How do you grip a surface that is half greasy helix and half exposed backbone? This site on serine O-acetyltransferase from Bacteroidales offers aromatic and aliphatic side chains along a helical stretch, beside glycine-rich loops whose backbone can form hydrogen bonds. Our binder is a three-helix miniprotein of 67 residues. All structures and binding effects here are computed, not measured.

Target: MKSLLRPFFWLIYHHLCSKYGIQISSFTKIGSGFYLGHGVGVVINKSAEIGSNVTISQFVTIGSSKGKAATIADNVYIGPSVCLVEDVIIGHDSIVGAGSVVTKNVPPHCMVAGNPAKIIKKYNLVTKNWDKYSD

Starting binder: GPTLRDIAETVDRIIASLQAGDDAAALRYSSRLSAMMFSFMAADVSQDERREALNLLASLIDWLENN

Each trial alters the template, meaning the best binder so far.

## Trial 1: position 45

Threonine goes in place of Val45, a binder loop residue with no lasting target contact. Which is predicted to bind more tightly, variant or template?

Result: Neither. Thr45 also stays clear of the target, and although the binder's Arg51 loses some contacts, the template stands.

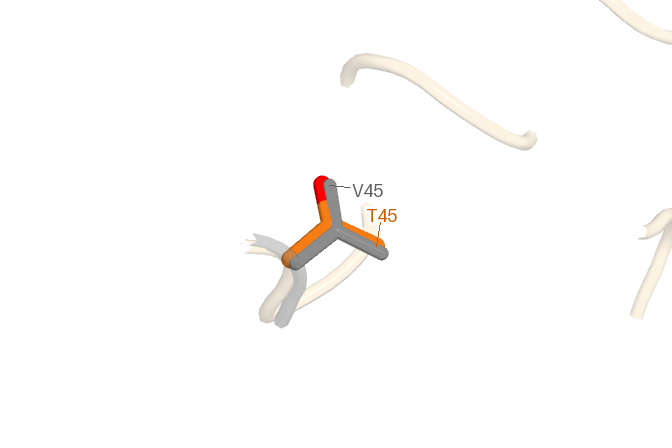
Threonine in place of Val45, with the old binder overlaid on the new pose and no target residue near enough to draw (throughout, old side chains are gray, new ones orange and target residues blue). These views use one predicted model apiece and draw its polar contacts as dashes; the discussion ignores those that don't recur across predictions.

## Trial 2: position 54

Leu54, on the binder's third helix, rests against the target's Tyr13, Leu16 and Cys17. Is isoleucine in its place expected to raise affinity?

Result: No change is expected, so leucine stays. Ile54 keeps Tyr13 and Cys17 but lets go of Leu16.

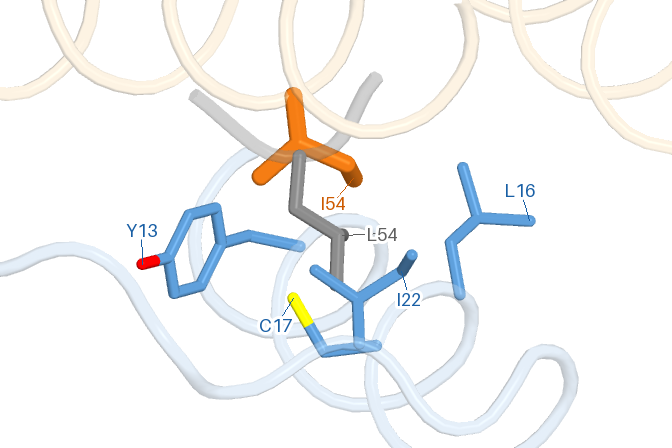
Isoleucine in place of Leu54, with target Tyr13, Leu16, Cys17 and Ile22.

## Trial 3: positions 27 and 47

Alanine replaces Leu27, which touches the target's Met1, and leucine replaces Gln47, which hydrogen-bonds to the backbone of target Tyr20. Is predicted binding worse?

Result: No, about equal, and neither is kept. Ala27 only grazes Met1, while Leu47 trades the hydrogen bond for contact with target Val40.

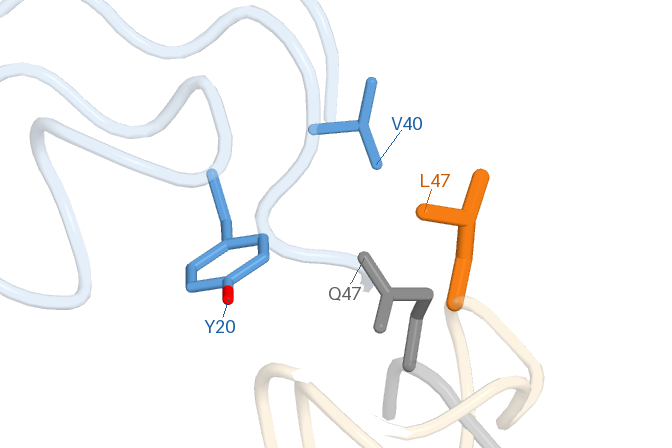
Leucine in place of Gln47, with target Tyr20 and Val40.

## Trial 4: position 55

Aspartate goes in place of Asn55, which brushes the target's Phe34, Tyr35 and Leu36. Which version has the higher predicted affinity?

Result: They look equivalent, so asparagine stays. The binder shifts, bringing Asp55 against target Phe27 and costing hydrogen bonds at binder Met41 and Arg51.

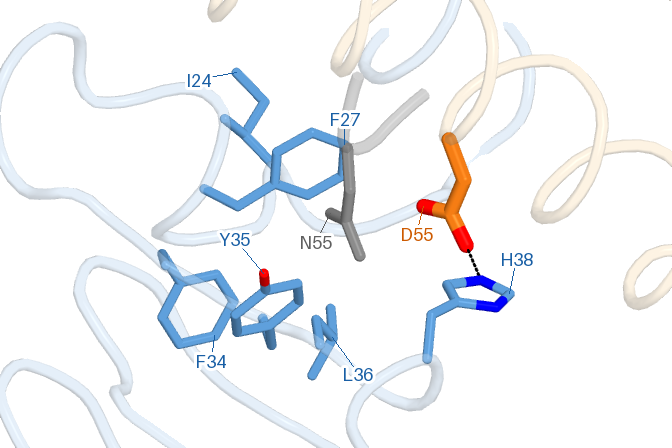
Aspartate in place of Asn55, with target Ile24, Phe27, Phe34, Tyr35, Leu36 and His38.

## Trial 5: position 65

Glu65, late in the third helix, lies against the target's Arg6. Is glutamine in its place expected to strengthen binding?

Result: No change is expected, and the template holds. Gln65 keeps the contact and hydrogen-bonds to Arg6, so a negative charge seems dispensable here.

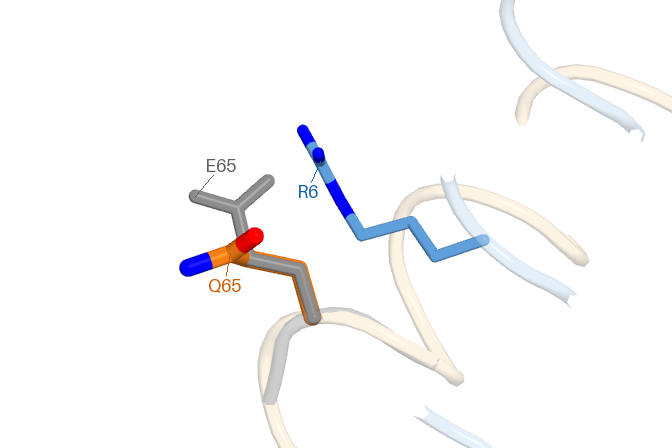
Glutamine in place of Glu65, old binder overlaid on the new pose, with target Arg6.

## Trial 6: position 51

Tyrosine replaces Arg51, which touches the target's Leu36, Gly37 and His38 and hydrogen-bonds to the backbone of the first two. Is predicted binding worse?

Result: No, better, and this becomes the template. Tyr51 lies against target Ile22, His38, Gly39 and Val40, hydrogen-bonding to Val40's backbone, while binder Glu52 gains a bond to target Tyr35. This loop may suit a long, positively charged side chain poorly.

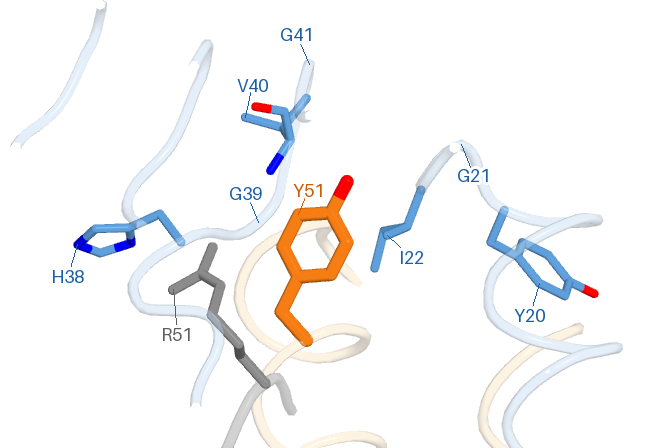
Tyrosine in place of Arg51, with target Tyr20, Ile22, His38 and Val40 among others.

## Trial 7: position 54

With Tyr51 present, isoleucine again replaces Leu54, the neighbor of target Tyr13, Leu16 and Cys17. Which is predicted to bind more tightly?

Result: The variant, which is carried forward. Ile54 itself touches only Tyr13, but binder Leu57 reaches target Ile12, and Tyr51 moves its hydrogen bond to the backbone of target Tyr20. Since this substitution was neutral earlier, the branched side chain probably helps by letting its new neighbors settle.

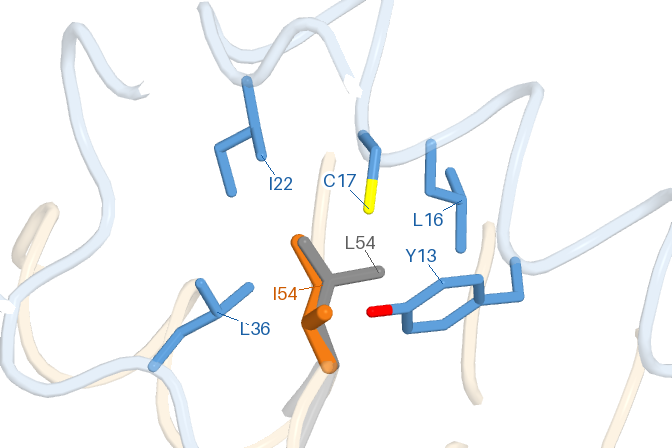
Isoleucine in place of Leu54, with target Tyr13, Leu16, Cys17, Ile22 and Leu36.

## Trial 8: position 42

Ala42, on the second helix, just skims the target's Tyr20. Is serine in its place expected to raise affinity?

Result: No change is expected, so alanine stays. Ser42 is equally peripheral, though binder Ile54 regains target Leu16.

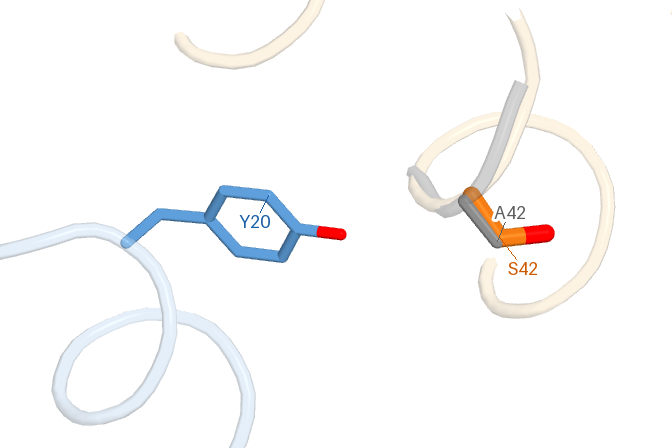
Serine in place of Ala42, with target Tyr20.

## Trial 9: positions 11 and 58

Isoleucine replaces Val11, which has no stable target contact, and phenylalanine replaces Ala58, which touches target Tyr13. Is predicted binding worse?

Result: No, far better, and both join the template. Ile11 remains off the interface, while Phe58 nestles among the target's Trp10, Tyr13, Ile30 and Phe34. Binder Glu65 leaves target Arg6 to hydrogen-bond with Trp10. Filling a hydrophobic hollow with a ring is a plausible explanation, but neither substitution is tested alone.

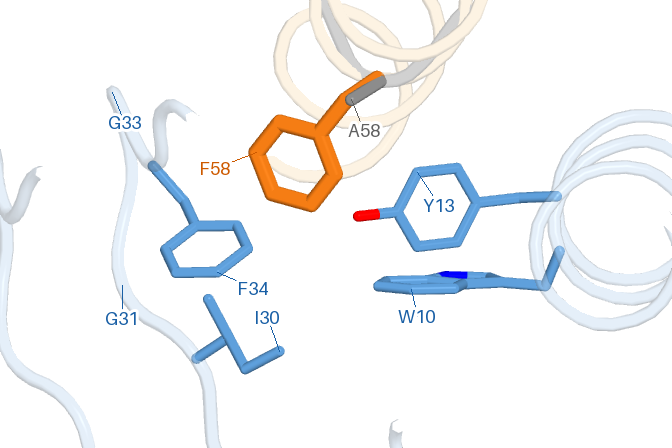
Phenylalanine in place of Ala58, with target Trp10, Tyr13, Ile30, Gly31, Gly33 and Phe34.

## Trial 10: position 19

Glutamate goes in place of Gln19, a first-helix residue with no consistent target partner. Which version is predicted to hold tighter?

Result: Neither, so glutamine stays. Glu19 finds no partner either.

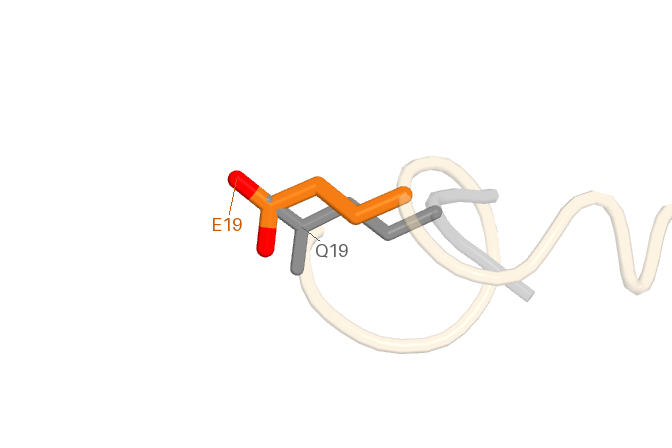
Glutamate in place of Gln19, with no target residue near enough to draw.

## Trial 11: position 48

Asp48, early in the third helix, hydrogen-bonds to the target's His38. Is valine in its place expected to strengthen binding?

Result: No change is expected, and aspartate stays. Val48 leans on His38, so nonpolar contact apparently serves about as well.

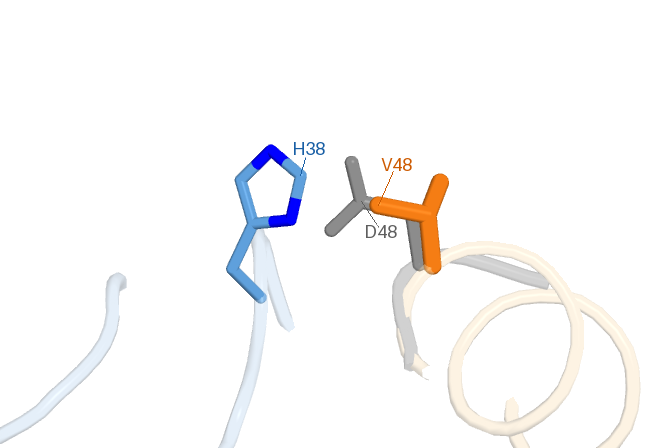
Valine in place of Asp48, with target His38.

## Trial 12: positions 52 and 67

Phenylalanine replaces Glu52, which hydrogen-bonds to target Tyr35, and glutamate replaces the terminal Asn67, which makes a backbone hydrogen bond with target Lys2. Is predicted binding worse?

Result: Yes, and both are dropped. Glu67 preserves its bond, but Phe52 hardly reaches Tyr35, and binder Leu18 and Ile54 lose some packing. The missing Tyr35 bond may contribute, though the two effects cannot be separated.

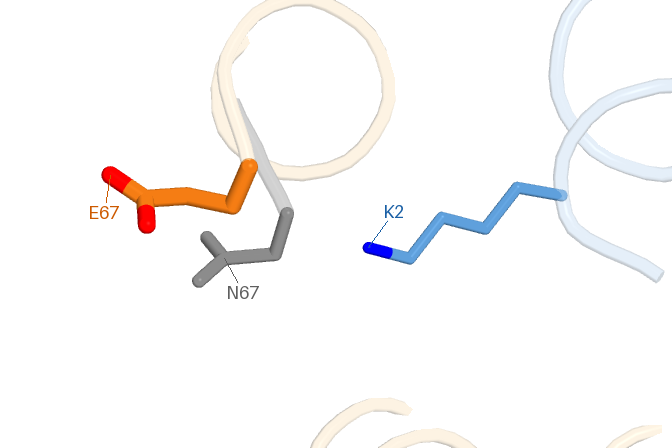
Glutamate in place of Asn67, with target Lys2.

## Trial 13: position 51

Aspartate replaces Tyr51, which touches the target's Ile22, His38 and Val40 and bonds to Tyr20's backbone. Which is predicted to bind more tightly?

Result: They look equivalent, so tyrosine stays. Asp51 hydrogen-bonds to His38 and the backbone of target Gly39, suggesting that polar bonds can stand in for the ring. Binder Glu52 loses its Tyr35 bond too, so that bond alone may not explain the previous result.

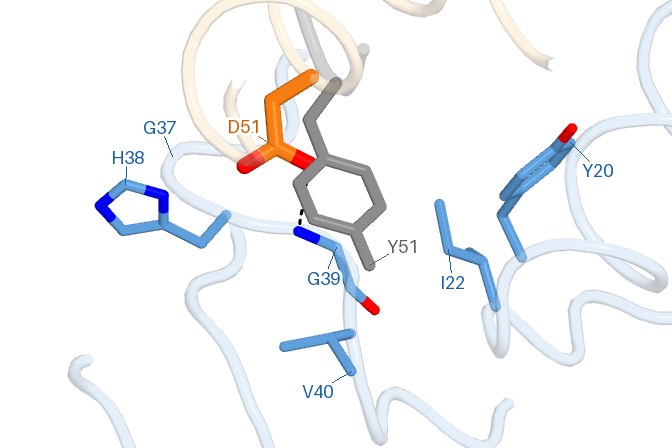
Aspartate in place of Tyr51, with target Tyr20, Ile22, His38, Gly39 and Val40 among others.

## Trial 14: positions 50 and 54

Glutamate replaces Arg50, which lies against target Tyr20, and phenylalanine replaces Ile54, which touches target Tyr13, Leu16 and Cys17. Is affinity expected to rise?

Result: No, a large decrease is expected, and both are discarded. Glu50 hydrogen-bonds to Tyr20 and Phe54 adds contact with it, but binder Met41 and Tyr51 lose their bonds to that residue. Crowding by the ring or the reversed charge could be responsible.

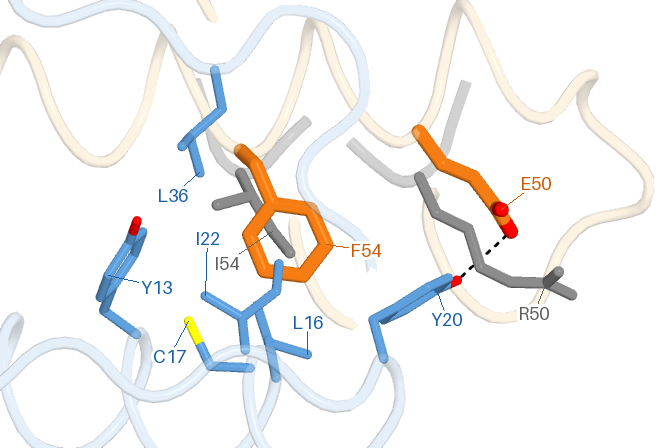
Glutamate in place of Arg50 and phenylalanine in place of Ile54, with target Tyr13, Leu16, Cys17, Tyr20, Ile22 and Leu36.

## Trial 15: position 55

Asn55 now sits against the target's Tyr35 and Leu36, hydrogen-bonding to Leu36's backbone. With aspartate in its place, is predicted binding worse?

Result: Yes, far worse, so asparagine stays. Asp55 keeps these contacts and adds a bond to target Gly37's backbone, so its contacts don't explain the drop. Perhaps a charge tolerated when this position was loosely engaged is now costly to bury.

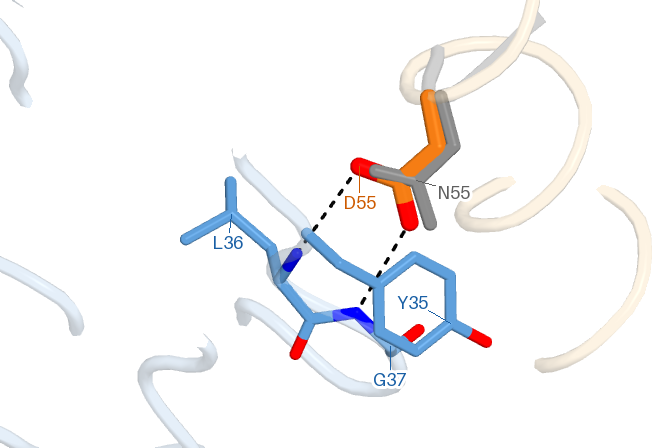
Aspartate in place of Asn55, with target Tyr35, Leu36 and Gly37.

## Trial 16: positions 27 and 64

Phenylalanine replaces Leu27, now only grazing target Met1, and proline replaces Leu64, which touches target Lys2, Leu5 and Arg6. Which version has the higher predicted affinity?

Result: The template, which stands. Phe27 rests on Met1, but Pro64 merely brushes Lys2, and binder Phe58 and Glu65 lose target Trp10. Proline lacks a backbone NH and may distort the helix end, though it is not tested alone.

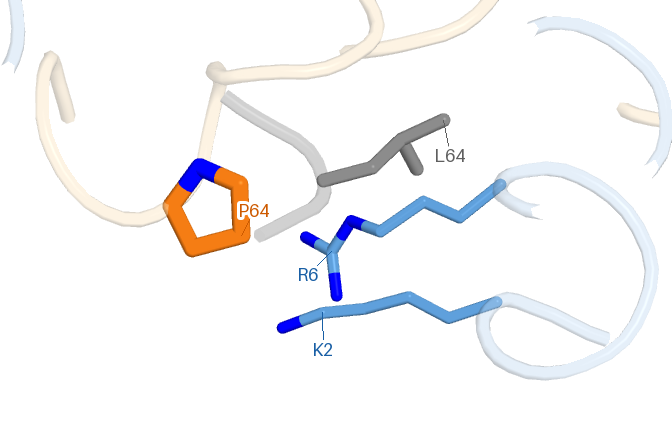
Proline in place of Leu64, old binder overlaid on the new pose, with target Lys2 and Arg6.

## Trial 17: position 51

Arginine returns in place of Tyr51, which contacts the target's Tyr20, Ile22, His38 and Val40. Is binding expected to strengthen?

Result: No, a large decrease is expected, so tyrosine stays. Arg51 runs along target residues Leu36 to Gly39, hydrogen-bonding to Tyr35 and the loop backbone. Since tyrosine and aspartate both fare better, its length or positive charge is probably the liability.

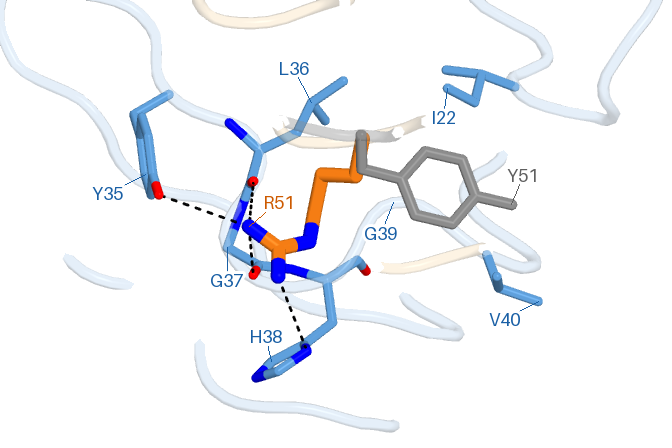
Arginine in place of Tyr51, with target Ile22 and Tyr35 through Val40.

## Trial 18: positions 33 and 61

Arginine replaces Leu33, which touches target Phe9, and leucine replaces Ile61, which touches target Phe9, Trp10 and Tyr13. Is predicted binding worse?

Result: Yes, far worse, and neither is kept. Both retain their partners, while binder Leu64 loses packing against target Arg6. A charge beside Phe9 or an altered shape at position 61 might be the cause, but the contacts don't settle it.

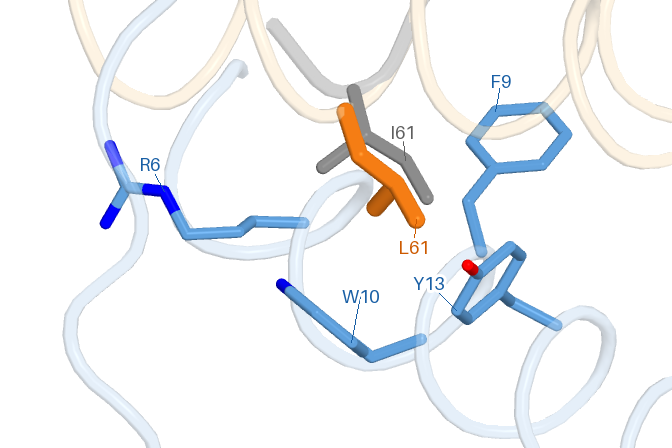
Leucine in place of Ile61, with target Arg6, Phe9, Trp10 and Tyr13.

## What this target wants

The best design comes from trial 9 and carries Ile11, Tyr51, Ile54 and Phe58. Its modelled interface is confident, and it is predicted to bind far better than the start.

Final binder: GPTLRDIAETIDRIIASLQAGDDAAALRYSSRLSAMMFSFMAADVSQDERYEAINLLFSLIDWLENN

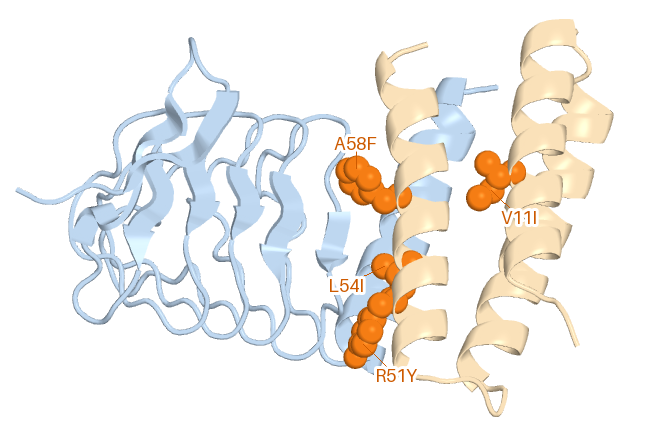
The final complex, target pale blue and binder pale orange, with side chains that differ from the start as orange spheres.

The predictions favor a hydrophobic face along the target's helix. Binder Leu33, Met37, Phe38, Met41, Ile54, Leu57, Ile61 and Leu64 cover it from Leu5 to Tyr20. Position 54 does best with a branched aliphatic residue once Tyr51 is present. The largest predicted gain comes with an aromatic ring at 58, among target Trp10, Tyr13, Ile30 and Phe34, although Ile11 arrives with it.

Along the target's strand and loop, they favor tyrosine or aspartate at binder position 51 and neutral asparagine at 55. Positions 19, 42, 45 and 48 tolerate the substitutions tried.

They disfavor Arg51 and, in the final interface, Asp55, despite the hydrogen bonds both make. They also count against four pairs: Glu50 with Phe54, Arg33 with Leu61, Phe27 with Pro64, and Phe52 with Glu67. Because positions 54 and 55 respond differently as the template changes, a neutral substitution deserves another look when its neighbors change.